A minibinder against a Pseudomonadota response regulatory domain

The starting design was a 71-residue minibinder with three helices, set against a helix and a nearby loop of a response regulatory domain-containing protein from Pseudomonadota.

Target sequence: MDQRLPPHAPVICVVDDDDAVRRALEFALDLEGFAVETYASGEALLLRTQTDEPACLVIDERLPGVSGFDTLRQLRARHLGVPAILITSHPKPAIRAAAAAAGVPILEKPLLGETLVSAIREAIETRPPN

Starting binder sequence: PGARRRFYLRNRDPAAFRRMKRRLEDLIAFFERKAEEARRAGESRELVEQFEFYARHFQQQLEEFEEIERQ

Predicted structure:
Amino acid sequence: MDQRLPPHAPVICVVDDDDAVRRALEFALDLEGFAVETYASGEALLLRTQTDEPACLVIDERLPGVSGFDTLRQLRARHLGVPAILITSHPKPAIRAAAAAAGVPILEKPLLGETLVSAIREAIETRPPN
Amino acid sequence: PGARRRFYLRNRDPAAFRRMKRRLEDLIAFFERKAEEARRAGESRELVEQFEFYARHFQQQLEEFEEIERQ
């Protein structure tokens, strides 16, 4: 990382097709000191061309088009080690099982700011060493 | 989290504080409108309650901002 003034805030990418959810999450995360990028679709996130790797991804499990799981799968084929969290409005047991099998935390909407922020900080901190 | 948020916001520049407060006011209005629109459209109770939840959450945060200003 280039040592410039001021330091860069960690970038969180939020993917949700609901504009209301994107606005709520963007505000809550910005308040906590994160830089936030929002995407309305998995396809839009997959086209991200920013050179800085995001610190964490927050992806809605149910997306029209490319699903949240498929979006994450494709990103992990290209971006090893990027932490991710799935979110969903109504997690059924099958969805929880799929998230567990994929080794990905899943959180229920509507999210309280502290719940999401704590999960993001934990995901960033437990990133595999080396 | 309220105490840490108040301390954090007080130690930031005043322009950032005012910007955050205005964003809160806009978010409250936005979610109140979304909840009313959902009710009129006959959307699910869960969706209406989600929008109402966000509106109340941000209203509570706005009250914290206003308390800081009074101190």

The binder's second and third helices covered target Ala20, Arg23, Ala24, Phe27 and Leu31, and the third also reached target Pro110 and Leu112 in the loop. Binder Arg5 and Arg23 formed salt bridges with target Glu32 and Asp30, respectively. All structures and outcomes here were computed, not measured by experiment. Each mutant was compared with the parent sequence, meaning the best design up to that point.

1. The M20I mutant was predicted to bind about as well as the parent sequence and was not kept. In the second helix, binder Met20 had rested on target Phe27 and Leu31, which isoleucine only grazed. The pose shifted, breaking the salt bridge to target Asp30 and moving binder Tyr54 from target Pro110 to Val21. These changes do not explain the even result.

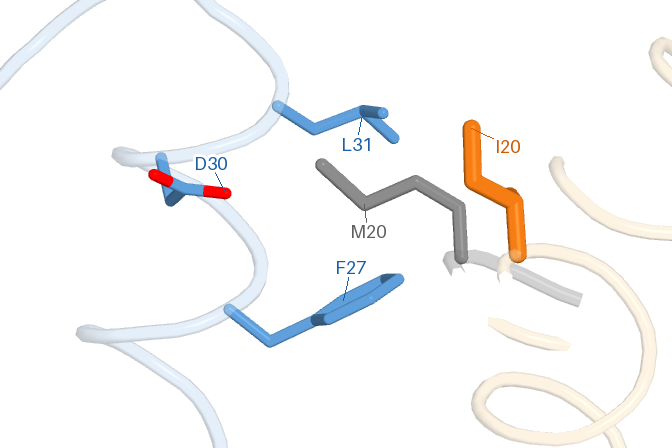
M20I beside target Phe27, Asp30 and Leu31, with the old side chain gray, the new one orange and target residues blue. The close-ups each come from a single predicted structure, whose polar contacts are dashed; only those that persist from model to model count as bonds in the text.

2. By the model's reckoning, P1S was as good a binder as the parent sequence, which stayed in place. The binder's terminal proline had touched target Glu114, whereas serine found no lasting partner, and binder Tyr54 lost target Pro110. The terminal contact probably contributed little.

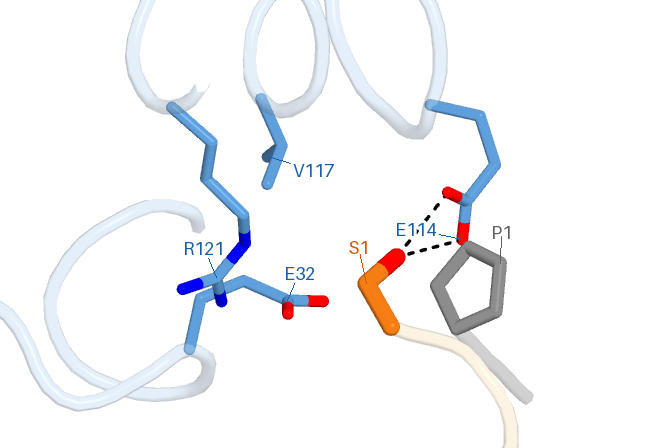
P1S, with the old binder laid onto the new pose, and target Glu32, Glu114, Val117 and Arg121.

3. Set against the parent sequence, L24V was judged worse in predicted binding and was dropped. Valine still met target Phe27, as leucine had from the second helix, but the pose moved and binder Phe53 lost target Leu112. The shorter, beta-branched side chain may have kept its contact at the expense of the fit elsewhere.

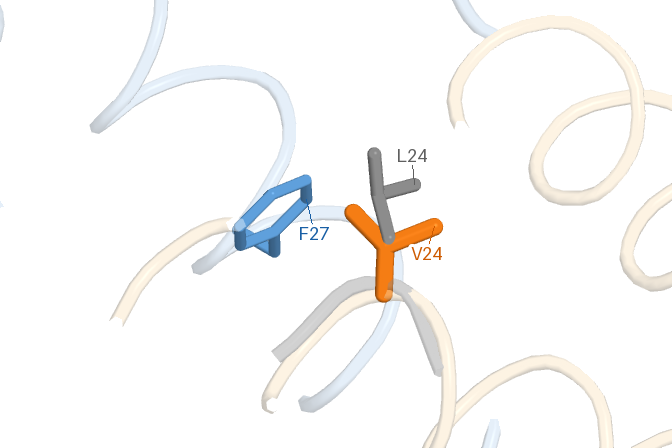
L24V beside target Phe27.

4. With F53A in the binder, predicted affinity rose, and this mutant became the parent sequence. The third-helix phenylalanine had lain against target Pro110 and Leu112, while alanine only brushed Leu112. Binder Tyr54, however, gained a hydrogen bond to the backbone of target Leu111. Removing the bulky ring plausibly let its neighbor settle against the loop.

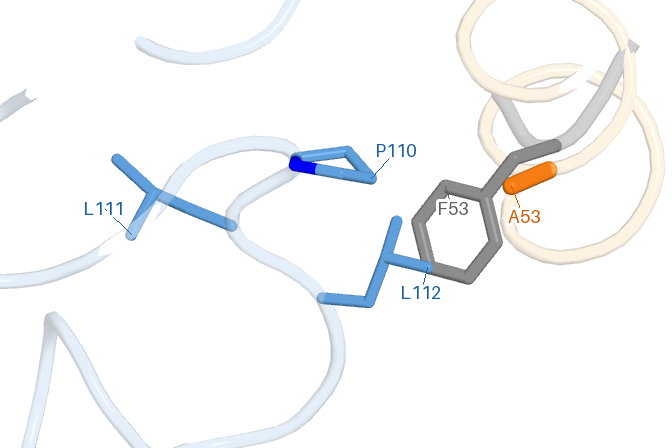
F53A with target Pro110, Leu111 and Leu112.

5. The F65V mutant was predicted to bind worse than the parent sequence and was discarded. Binder Phe65, late in the third helix, by then only skimmed target Leu31, and valine made no stable contact. So faint a contact hardly explains the loss, though valine's poor helix propensity may have mattered.

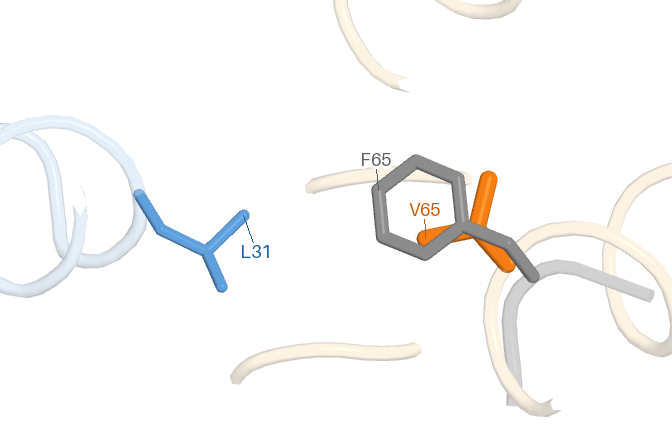
F65V near target Leu31.

6. The model rated L27V a far weaker binder than the parent sequence, and it was rejected. Binder Leu27, in the second helix, had spanned target Arg23 and Phe27, but valine reached only Phe27. In the shifted pose, binder His57 and Phe58 picked up target Gly113 and Ala28, respectively, while binder Arg5 left target Leu31. Reaching both partners from position 27 appeared to matter.

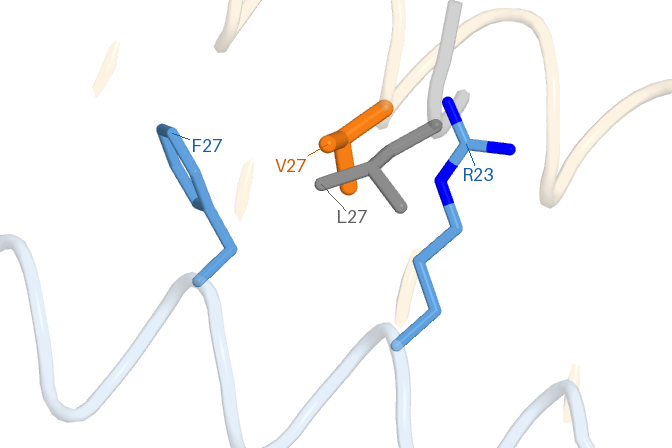
L27V with target Arg23 and Phe27.

7. Compared with the parent sequence, R23K was computed to bind worse, so arginine stayed. Lysine preserved this second-helix position's packing against target Phe27 but lost its salt bridge to target Asp30. As the charge was unchanged, arginine's longer reach and broad guanidinium group were probably what served both partners.

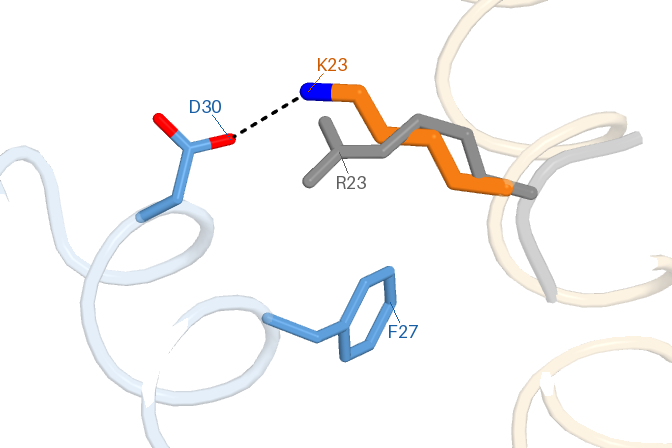
R23K with target Phe27 and Asp30.

8. When the binder carried L27Q, its expected affinity held steady, and leucine was retained. Glutamine stayed against target Phe27 and replaced leucine's packing against target Arg23 with a hydrogen bond. The pose adjusted, adding hydrogen bonds from binder Arg5 to the target Leu31 backbone and from binder Glu46 to target His90, while shedding some packing elsewhere. Unlike valine, glutamine engaged both partners, suggesting that reach counted for more than hydrophobicity here.

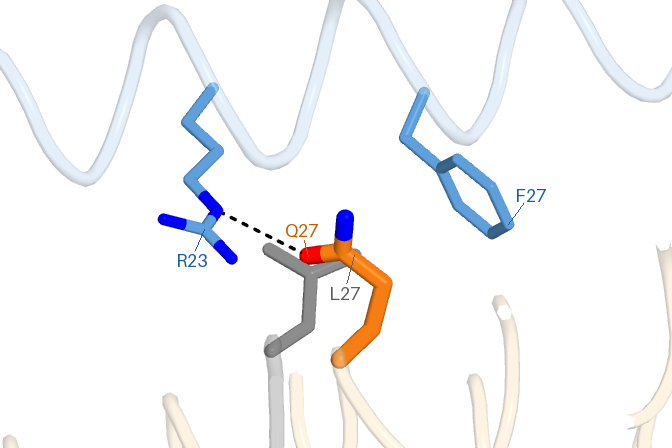
L27Q with target Arg23 and Phe27.

9. The F58E mutant was predicted to bind far worse than the parent sequence and was set aside. From the third helix, binder Phe58 had covered target Ala24 and Phe27. The mutant could not be placed reliably, so its contacts are unknown. Burying a carboxylate against that nonpolar patch would probably be costly.

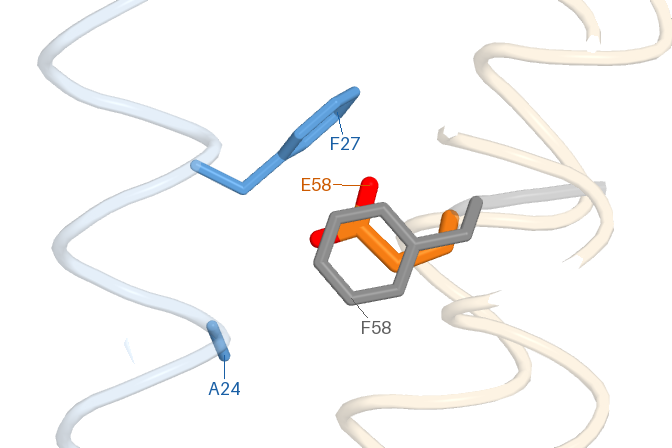
F58E with target Ala24 and Phe27.

10. By the model's estimate, F51Y was a stronger binder than the parent sequence, and it was carried forward. Binder Phe51, in the third helix, had scarcely reached target Ala20. Tyrosine lay against both Ala20 and Asp18 of the target and hydrogen-bonded to the aspartate. The added hydroxyl seemed to suit this polar edge, outweighing the loss of binder Arg5's salt bridge to target Glu32.

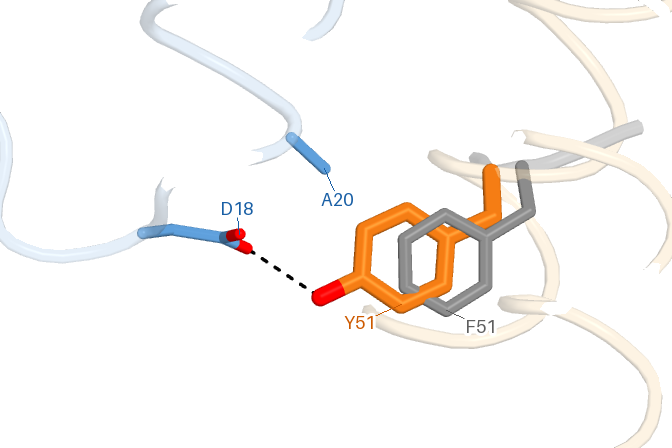
F51Y with target Asp18 and Ala20.

11. Weighed against the parent sequence, E46S was equivalent in computed binding and was not adopted. Glutamate and serine alike only grazed target His90 from early in the third helix, so there was apparently little to gain or lose.

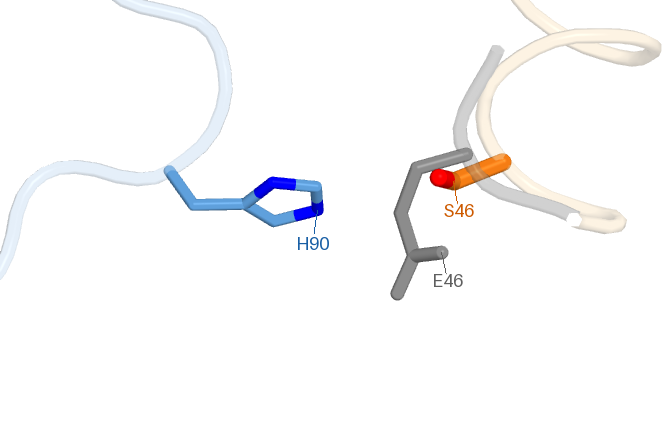
E46S near target His90.

12. With F31L, the binder's predicted affinity rose, and the mutation joined the parent sequence. Phenylalanine had contacted target Ala20 and Ala24 from the second helix, and leucine kept only Ala20. Nearby, though, binder Leu27 gained target Ala24, binder Phe30 gained target Asp19, and binder Lys34 gained target Ala20. The smaller side chain probably let the helices fit together more closely.

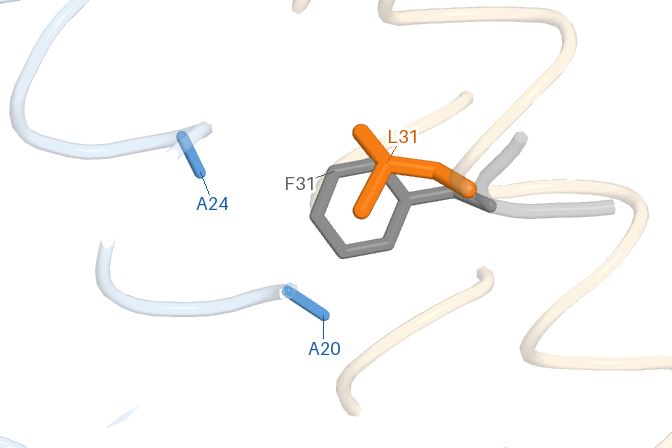
F31L with target Ala20 and Ala24.

13. The L24Y mutant was expected to bind about the same as the parent sequence and was not kept. Tyrosine met target Phe27 as leucine had, although binder Met20 lost its own contact with that ring. Taken with the valine result, this suggested that the position tolerated extra bulk better than a short, beta-branched side chain.

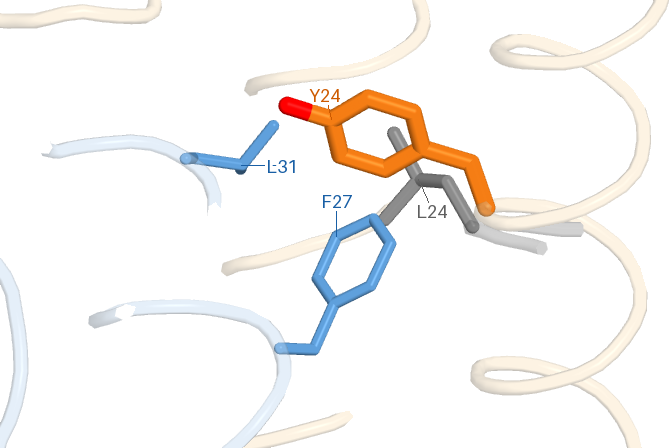
L24Y with target Phe27 and Leu31.

14. The model put R10Q level with the parent sequence, which remained unchanged. In the first helix, binder Arg10 had donated a hydrogen bond to the backbone of target Leu31, while glutamine made no persistent contact. That bond may have offered little advantage over bonding to water.

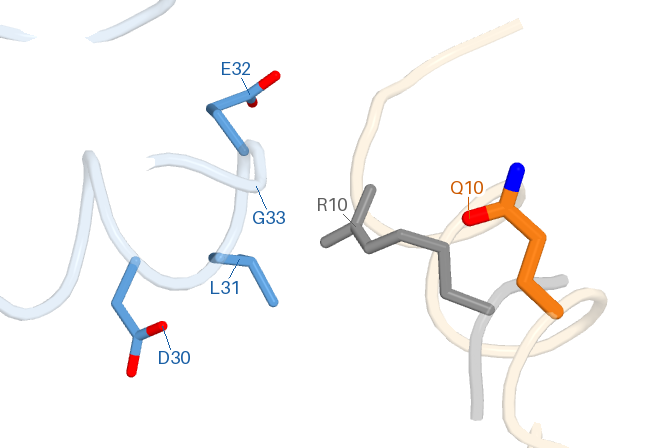
R10Q with target Asp30, Leu31, Glu32 and Gly33.

15. Against the parent sequence, R6E was judged equivalent in predicted binding and was left behind. Binder Arg6, also in the first helix, had formed salt bridges with target Glu32 and Glu114, and glutamate held no target residue. Tolerance of a charge reversal suggested that these bridges added little, perhaps because they were exposed to solvent.

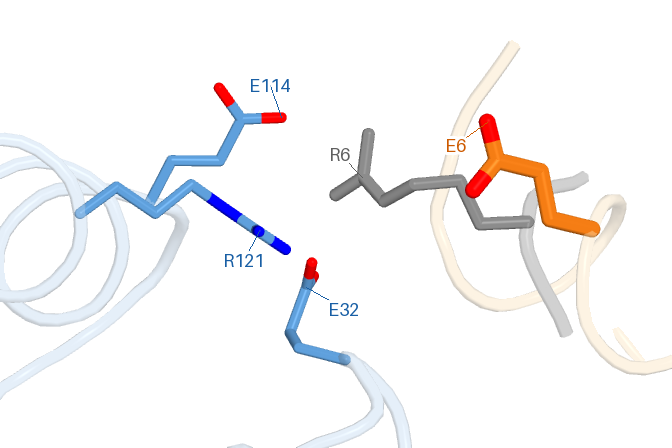
R6E with target Glu32, Glu114 and Arg121.

16. When the binder carried Q61W, its computed affinity stayed about the same, and glutamine was retained. Binder Gln61, in the third helix, had only brushed target Phe27 and Leu31. Tryptophan pressed against both and against target Ala28, while binder Ala53 lost a contact it had by then made with target Pro110. The gain and loss may have cancelled.

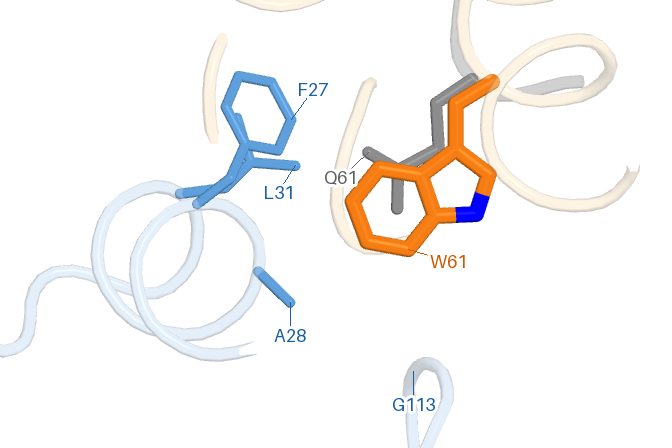
Q61W with target Phe27, Ala28, Leu31 and Gly113.

The best design overall carried F53A, F51Y and F31L, and was predicted to bind far better than the starting design, with a confidently modelled interface.

Final binder sequence: PGARRRFYLRNRDPAAFRRMKRRLEDLIAFLERKAEEARRAGESRELVEQYEAYARHFQQQLEEFEEIERQ

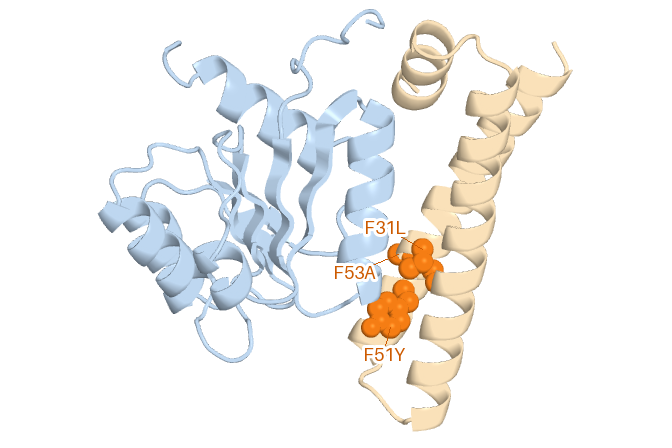
The whole final complex, with the target pale blue, the binder pale orange and side chains that differ from the start as orange spheres.

For this target, the predictions favor a largely nonpolar core around target Ala24 and Phe27. On the binder, that means Phe58, leucine or tyrosine at position 24, and a side chain at 27 long enough to reach target Arg23 too, as leucine and glutamine were. They also favor binder Arg23 for its salt bridge to target Asp30, and binder Tyr51 for its hydrogen bond to target Asp18. Leucine at binder position 31 and alanine at 53 are preferred to phenylalanine, apparently because they let neighbors engage, including binder Tyr54 at the target loop.

The changes to avoid in the binder are valine at 24, 27 or 65, lysine at 23 and glutamate at 58, with L27V and F58E carrying the largest predicted penalties. The polar contacts tested on the first helix were individually dispensable, so the predictions chiefly favor a close fit of the second and third helices.